The target was a bacterial PilZ domain-containing protein.

Target sequence: MNNQERRSYPRVKLITKVTNVAGDFFHYYYSRDLSLGGIFLETREPFPVGTQVNLEFPLPGIARRVAVRGKVVRMVASEEKDPSVVPGMGIQFSPIDEETQGMLAEFIANIMTR

Starting minibinder sequence: SEEERRRERLFRGYAQKLRDLAEKVNEFYRLRREGGVSEREIRRRYRRLGRDFDEFERAIEEAVREGVVDPEDVRQILRKMRRRVDEAL

Modelled complex:
């Protein structure tokens, strides 16, 4: 995990739509650090760890959107003492179907090879 | 590069404004669902929300003009938000 934060390949910039299970709200987040297992969403108001959500985001250059379920597994709060801390929440994807996983894997591999 | 950082700031700004608008839509939906607010107050908040949509569209004009944000994506997002507001009204 920590070693991945120091990689020097292009970052994917996304806006991720988040809805609760009931679908009663819309939330949109600037997103980064996309992987096969998760994504980090920037916010000053992260949800509690354990919160389950539905996620939808585009894959740039692909005419499809990823729709997956996920769970908040990490919160990073705002730090007045350390402004370099980017507040937000880490989302772990629930198991995704093989087709969607393949699509994500191909997209990530293409970004890494440029 | 300096250009990449500028475009990222513009995109982050768009994301924040979109999130702020979504929060206002969610608040309106919650107030309607919970009840206890007069019909007159609901209509007042609906009109204010209409102005918030207009302000959002103006606020993101630079991001759209600079090609940082796809106007079709914006249109679809706003259409869904407006529909949700209208369904709660």
């Amino acid at each position: 995990m920590n070693n991945q934060e120091r990689r020097s390949y292009p970052r994917v910039k996304l806006i991720t739509k988040v809805t609760n299970v009931a679908g009663d709200f819309f939330h949109y987040y600037y997103s980064r650090d996309l992987s096969l297992g998760g994504i980090f969403l920037e916010t000053r108001e992260p949800f509690p760890v354990g919160t389950q959500v539905n996620l939808e985001f585009p894959l740039p250059g692909i005419a499809r959107r990823v729709a997956v379920r996920g769970k908040v597994v990490r919160m990073v709060a705002s730090e007045e003492k350390d402004p370099s801390v980017v507040p937000g929440m880490g989302i772990q994807f629930s198991p995704i179907d093989e087709e969607t996983q393949g699509m994500l894997a191909e997209f990530i591999a293409n970004i890494m090879t440029r | 590069s300096e250009e990449e950082r500028r475009r990222e700031r513009l995109f982050r700004g768009y994301a924040q404004k979109l999130r702020d608008l979504a929060e206002k839509v969610n608040e309106f939906y919650r107030l309607r669902r919970e009840g206890g607010v007069s019909e007159r107050e609901i209509r007042r908040r609906y009109r204010r929300l209409g102005r918030d949509f207009d302000e959002f569209e103006r606020a993101i004009e630079e991001a759209v003009r600079e090609g940082v944000v796809d106007p079709e994506d914006v249109r679809q997002i706003l259409r869904k938000m407006r529909r949700r507001v209208d369904e709660a009204l």

All structures and effects on binding described here were computed, and none has been tested experimentally.

## Round 1: Arg84Pro

With Arg84Pro, the predicted interaction was essentially undisturbed. In binder helix 3, arginine had hydrogen-bonded to the backbone of target Asp24 and rested against Asp24 and Phe26. Proline only grazed Phe26, but binder Asn26 and Tyr29 gained contact with that ring, perhaps compensating. The starting sequence remained the working design.

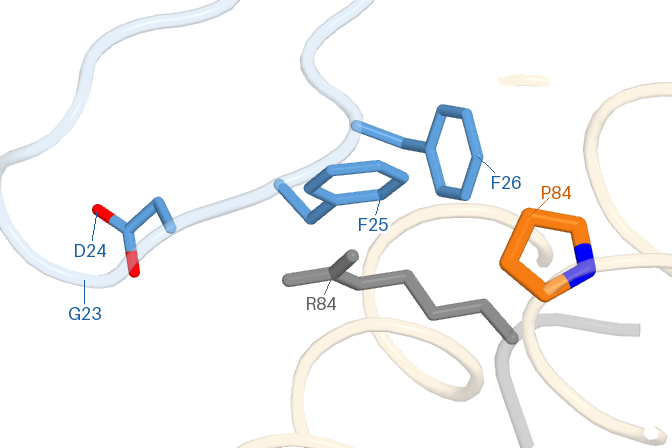
Arg84Pro beside target Asp24, Phe25 and Phe26, with the old side chain gray, the new one orange and target residues blue. Dashes in these pictures mark polar contacts in a single prediction; the text counts only contacts that most of the models share.

## Round 2: Asn26Leu

The Asn26Leu variant showed poorer predicted binding. Asparagine, in helix 1, had lain against target Phe25 and hydrogen-bonded to the backbone of Phe26. Leucine touched both phenylalanines but had no polar group for that bond, a loss the added nonpolar contact apparently did not offset.

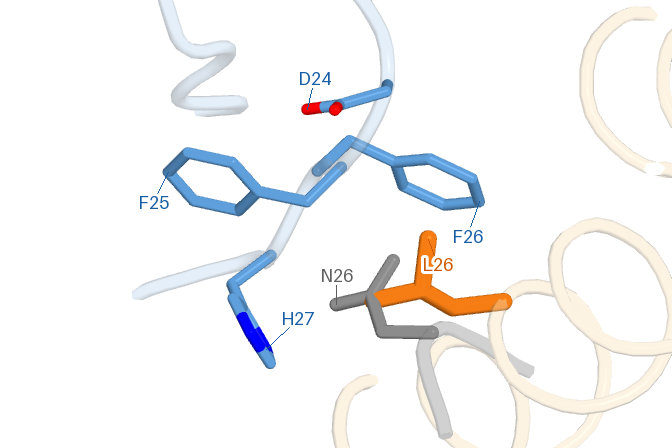
Asn26Leu near target Phe25 and Phe26.

## Round 3: Arg12Ile and Ala15Thr

Together, Arg12Ile and Ala15Thr appeared to impair modeled binding. Both helix 1 positions kept their packing, Ile12 on target Tyr30 and Thr15 on target Ile15 and Tyr30. Arginine's salt bridge to target Glu42 disappeared, a plausible cause, although threonine's poorer fit to a helix may also have mattered.

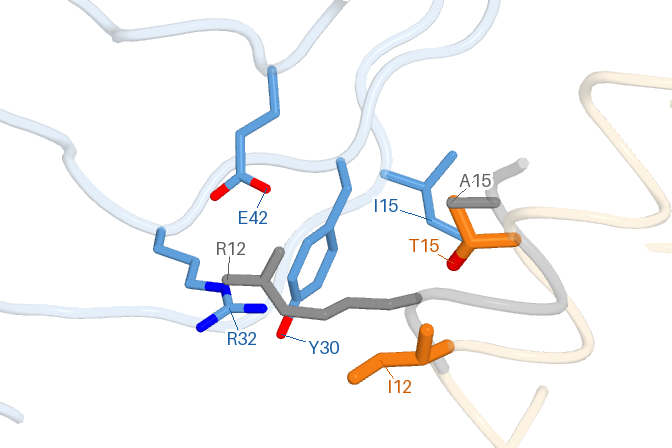
Arg12Ile and Ala15Thr with target Ile15, Tyr30, Arg32 and Glu42.

## Round 4: Asn26Tyr

Asn26Tyr gave a worse predicted binder. The variant could not be placed reliably on the target, so its contacts were unknown. A bulky ring was probably a poor stand-in for the small amide that had bonded to the backbone of target Phe26.

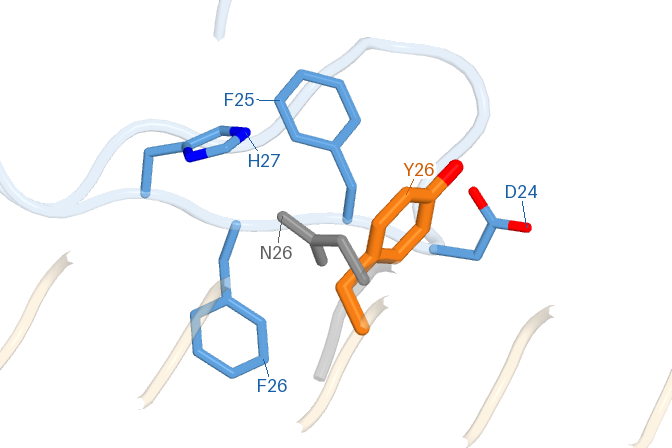
Asn26Tyr near target Asp24, Phe25, Phe26 and His27.

## Round 5: Tyr14Lys

Due to Tyr14Lys, the modeled interaction was undermined. The helix 1 tyrosine had leaned on target Ile15, whereas lysine found no lasting partner. Binder Leu18 picked up contact with Ile15, but seemingly did not make up for the ring.

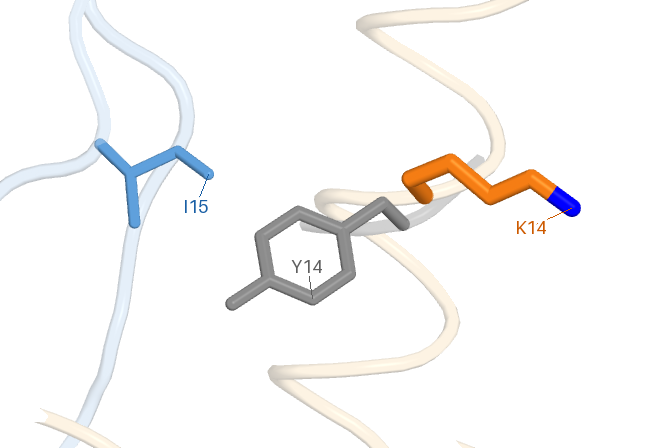
Tyr14Lys beside target Ile15.

## Round 6: Leu18Phe

The Leu18Phe variant showed much poorer predicted binding. Leucine had packed from helix 1 against target Tyr28, and with phenylalanine no dependable pose emerged. The space beside that tyrosine may have been too tight for a larger, rigid side chain.

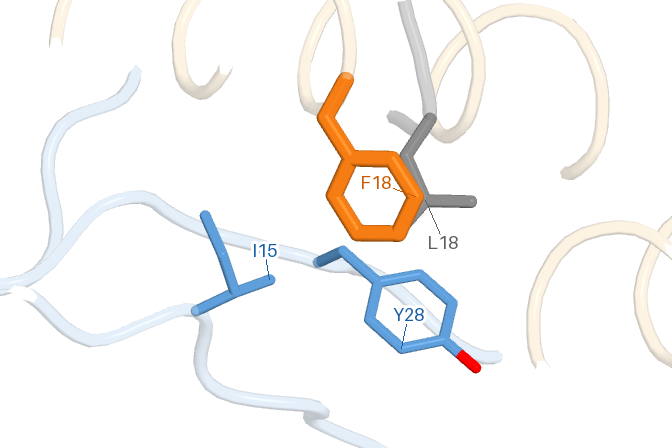
Leu18Phe with target Ile15 and Tyr28.

## Round 7: Arg12Pro

Arg12Pro appeared to impair modeled binding severely, leaving the complex uncertain. Proline could not reproduce arginine's reach across target Tyr30 or its salt bridge to Glu42. Lacking a backbone NH, it may also have distorted the main binding helix.

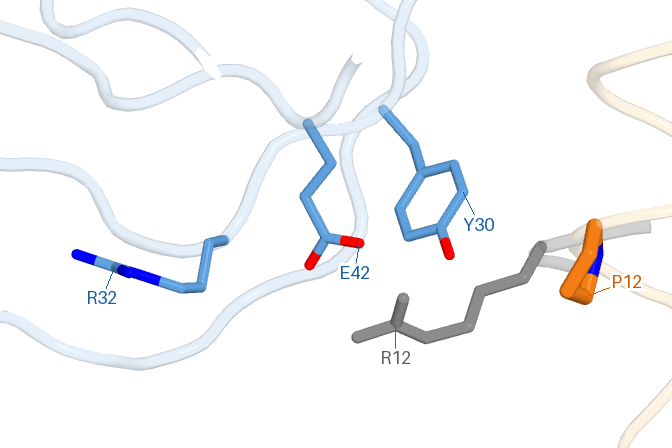
Arg12Pro near target Tyr30, Arg32 and Glu42.

## Round 8: Lys80Val and Met81Trp

Lys80Val with Met81Trp made a worse predicted binder. In helix 3, valine removed a positive charge near target Lys17, and tryptophan added target Phe26 to methionine's contact with Tyr28. Both looked helpful, and apart from binder Arg84 losing its packing on target Asp24, the contacts offered little explanation.

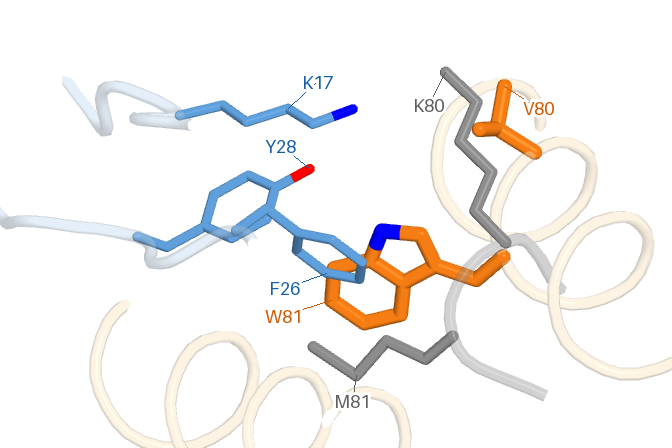
Lys80Val and Met81Trp with target Lys17, Phe26 and Tyr28.

## Round 9: Glu23Trp and Asn26Asp

With Glu23Trp and Asn26Asp, the predicted interaction was badly undermined, and no trustworthy pose remained. Tryptophan removed a like charge near target Glu45 but added considerable bulk. Aspartate kept asparagine's shape while giving up its hydrogen-bond donor and bringing negative charge toward target Asp24. Either could have been responsible.

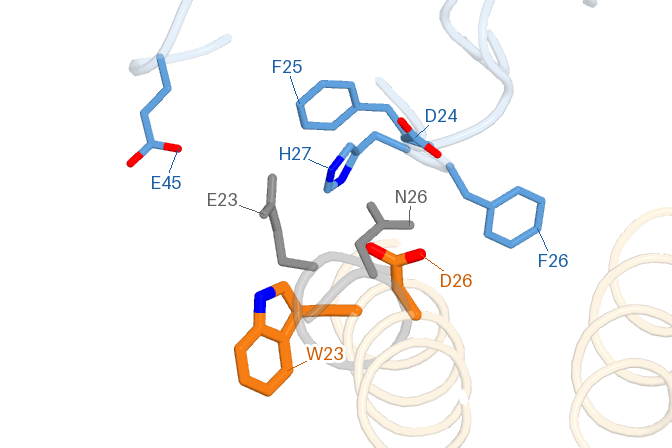
Glu23Trp and Asn26Asp near target Asp24, Phe25, Phe26 and Glu45.

## Round 10: Asn26Lys

The Asn26Lys variant showed far poorer predicted binding and could not be positioned with confidence. Lysine can donate hydrogen bonds, but its long, charged side chain probably could not match the geometry of asparagine against the backbone of target Phe26.

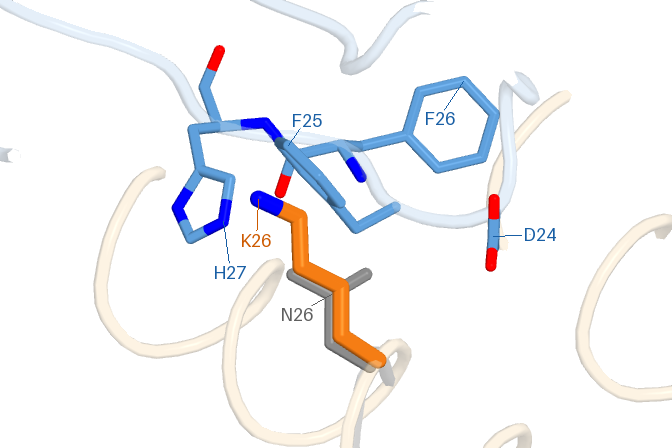
Asn26Lys, laid onto the earlier design's pose, near target Phe25 and Phe26.

## Round 11: Arg19His and Ala22Tyr

Arg19His and Ala22Tyr together appeared to impair modeled binding greatly. In helix 1, arginine had rested on target Tyr29 and alanine against target Phe26 and Tyr28. The variant's placement was unresolved. Tyrosine may have crowded alanine's aromatic neighbors, but its effect could not be separated from histidine's.

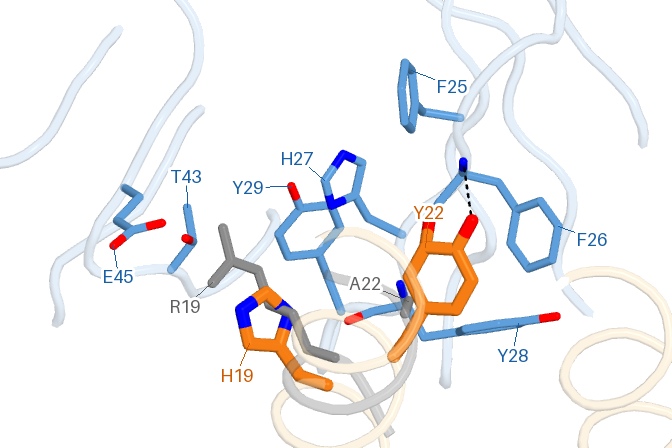
Arg19His and Ala22Tyr with target Phe26, His27, Tyr28 and Tyr29.

## Round 12: Arg19Gln

Arg19Gln produced a far better predicted binder. Where arginine had simply packed on target Tyr29, glutamine lay against target His27 and hydrogen-bonded both to it and to the backbone of Tyr28. A neutral amide can donate and accept hydrogen bonds, which likely suited the exposed polar groups of this strand. The variant became the working design.

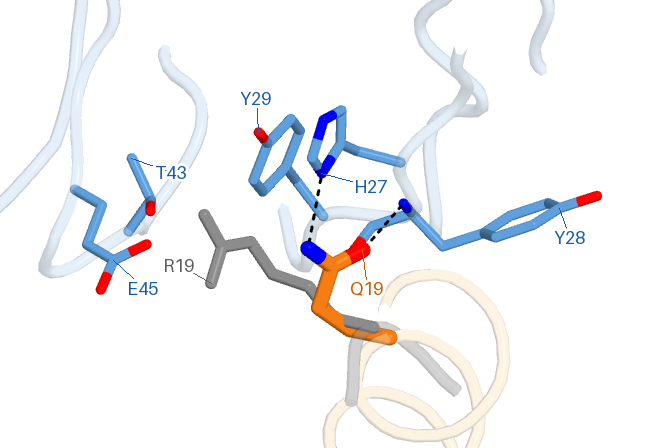
Arg19Gln beside target His27, Tyr28 and Tyr29.

## Round 13: Ala22Gln and Glu23Lys

Due to Ala22Gln and Glu23Lys, the predicted interaction was weakened. Locally both looked attractive: Gln22 bonded to the backbone of target Tyr28, and Lys23 turned a like-charge pairing with target Glu45 into a salt bridge.

However, the binder shifted. Its Glu8 lost a hydrogen bond to target Tyr30, and its Phe11 left target Leu14 and Ile15. Those losses may have outweighed the gains, which included a new bond from binder Tyr14 to target Tyr30.

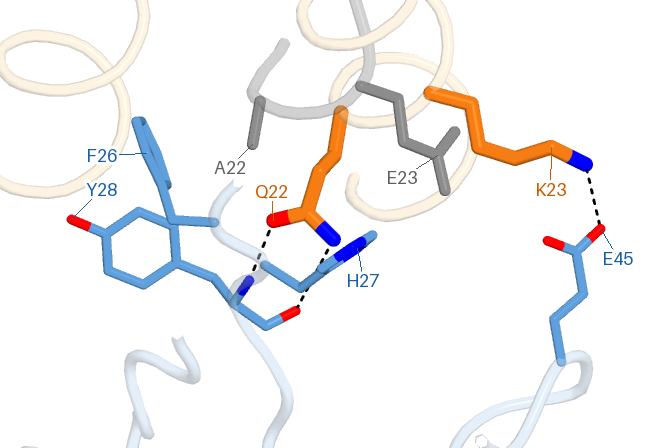
Ala22Gln and Glu23Lys with target Phe26, His27, Tyr28 and Glu45.

## Round 14: Ala15Met and Lys17Leu

The variant with Ala15Met and Lys17Leu showed better predicted binding. Alanine had touched target Ile15 and Tyr30, while the longer, flexible methionine spread across target Lys17, Tyr28, Tyr29 and Tyr30. Binder Phe11 exchanged target Leu14 for Thr16 and Lys17, and binder Tyr14 left target Ile15 as Glu8 reached it.

Binder position 17 had no stable target contact before or after. Broader packing by methionine was thus the likelier explanation, though neither substitution was tried alone. Both entered the working design.

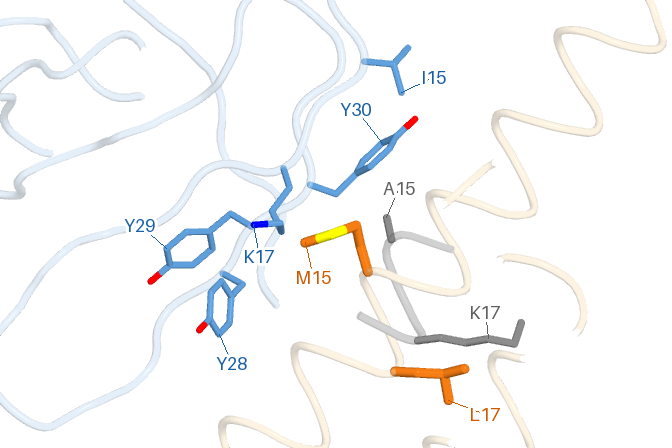
Ala15Met and Lys17Leu with target Ile15, Lys17, Tyr28, Tyr29 and Tyr30.

## Round 15: Arg12Lys

Arg12Lys appeared to have little effect on modeled binding. Like arginine, lysine packed on target Tyr30 and formed a salt bridge with Glu42 despite the nearby Arg32. A long, positive side chain seemed sufficient, and the working design kept arginine.

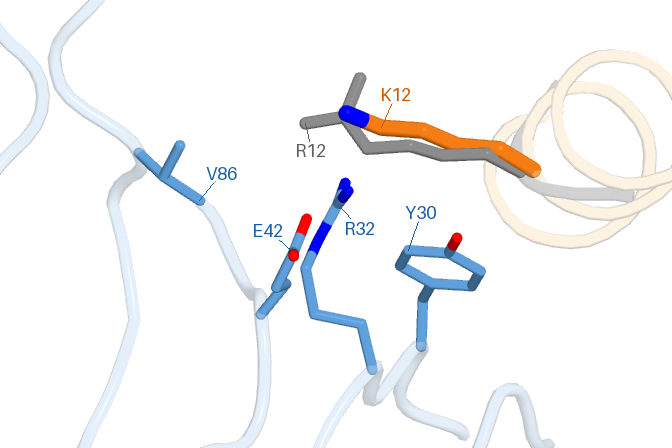
Arg12Lys near target Tyr30, Arg32 and Glu42.

## Round 16: Arg12Glu

Arg12Glu gave a much worse predicted binder. Glutamate kept neither the packing on target Tyr30 nor the salt bridge, and binder Phe11 slipped off target Thr16 and Lys17. Although an acid might have complemented target Arg32, the result suggested that pairing with Glu42 mattered more.

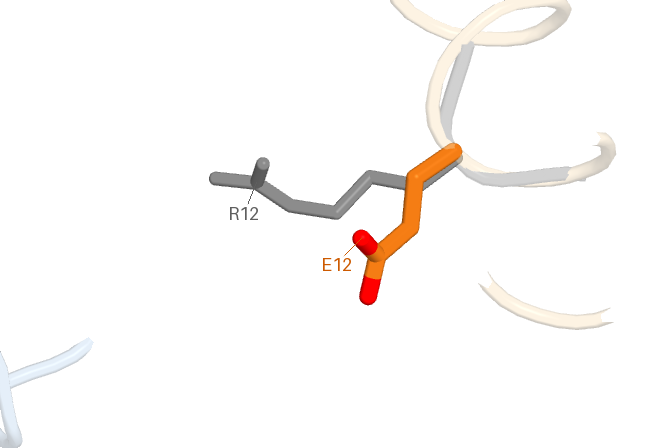
Arg12Glu, with the old binder laid onto the new pose and no target residue close enough to be drawn.

## Round 17: Glu8Asp and Phe11Tyr

With Glu8Asp and Phe11Tyr, the predicted interaction was sharply undermined. Early in helix 1, the shorter aspartate traded a salt bridge to target Lys13 and packing on Ile15 for a hydrogen bond to Tyr30. Tyrosine kept target Tyr30 and reached Lys13, but lost phenylalanine's contacts with Ile15, Thr16 and Lys17.

Further along, binder Gln19 lost a bond to the backbone of target Glu42, and binder Asp20 its salt bridge to target Arg44. These conservative substitutions seemed to have unsettled the helix's fit, with neither singled out as the cause.

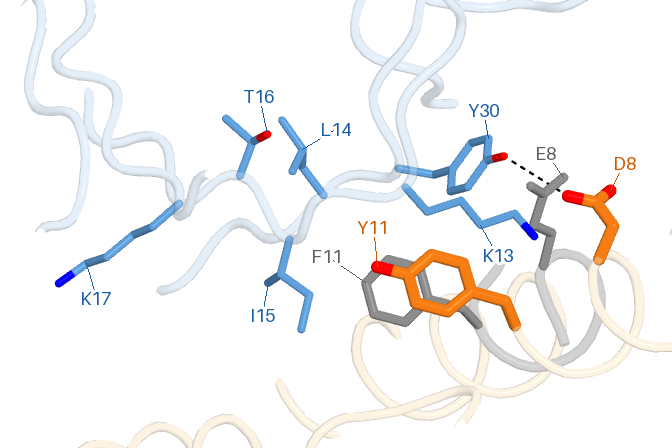
Glu8Asp and Phe11Tyr with target Lys13, Ile15, Thr16, Lys17 and Tyr30.

## Round 18: Asn26Met

The Asn26Met variant showed far poorer predicted binding. Like leucine, methionine touched target Phe25 and Phe26 without the backbone hydrogen bond. The pose moved, and binder Phe11 lost target Thr16 and Lys17, suggesting that asparagine had helped hold the whole helix in register.

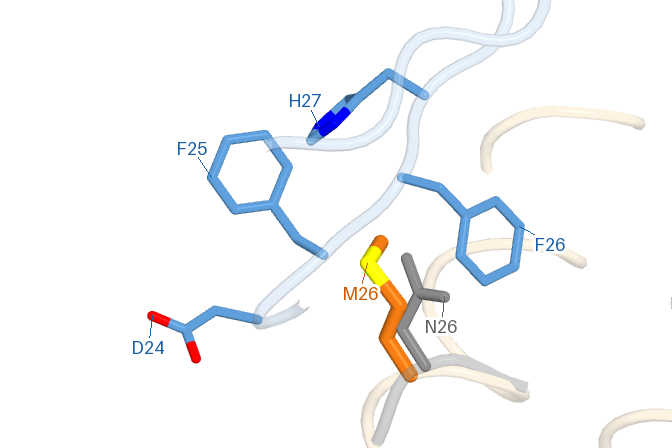
Asn26Met near target Phe25 and Phe26, with the old binder laid onto the new pose.

## The final design

The best design overall came from round 14 and carried Ala15Met, Lys17Leu and Arg19Gln. It was predicted to bind far better than the start, with a confidently modeled interface.

Final sequence: SEEERRRERLFRGYMQLLQDLAEKVNEFYRLRREGGVSEREIRRRYRRLGRDFDEFERAIEEAVREGVVDPEDVRQILRKMRRRVDEAL

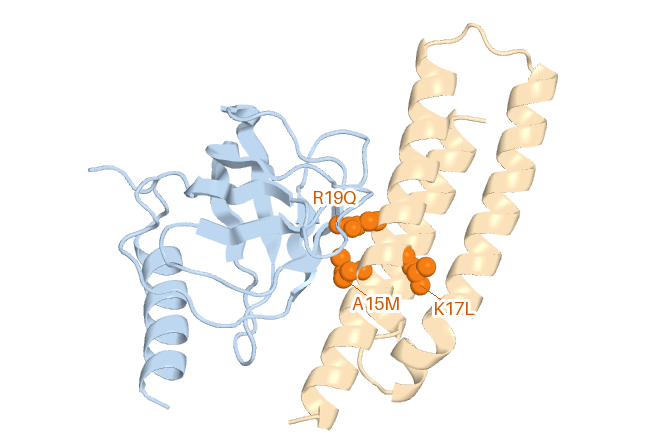
The final complex, with the target pale blue, the binder pale orange and side chains that differ from the start as orange spheres.

## What the predictions favored

The predictions favored a helix laid along the target's aromatic stretch from Phe25 to Tyr30, secured by short amides bonding to the backbone. Binder Gln19, the largest gain from a lone substitution, finally bonded to the backbone of target Tyr28 and Glu42. Binder Asn26 bonded to that of target Phe26, and every variant replacing it fared worse.

Nonpolar packing came from binder Phe11 near target Ile15 and Tyr30, a flexible Met15 across the target's tyrosines, and Leu18 and Ala22 against target Tyr28, supported by Ile77 and Met81 from helix 3. Position 12 called for arginine or lysine facing target Glu42. Binder Glu8 and Asp20 paired with target Lys13 and Arg44, while the contacts of binder Arg84 seemed dispensable in the starting design.

The models argued against proline or an acid at binder position 12, phenylalanine at 18 and lysine at 14. Enlarging Ala22 and altering Glu8 and Phe11 also went badly, though only in paired substitutions. Relieving a like-charge pairing was not enough in any variant that did so, and new local contacts were a poor trade when helix 1 shifted out of place.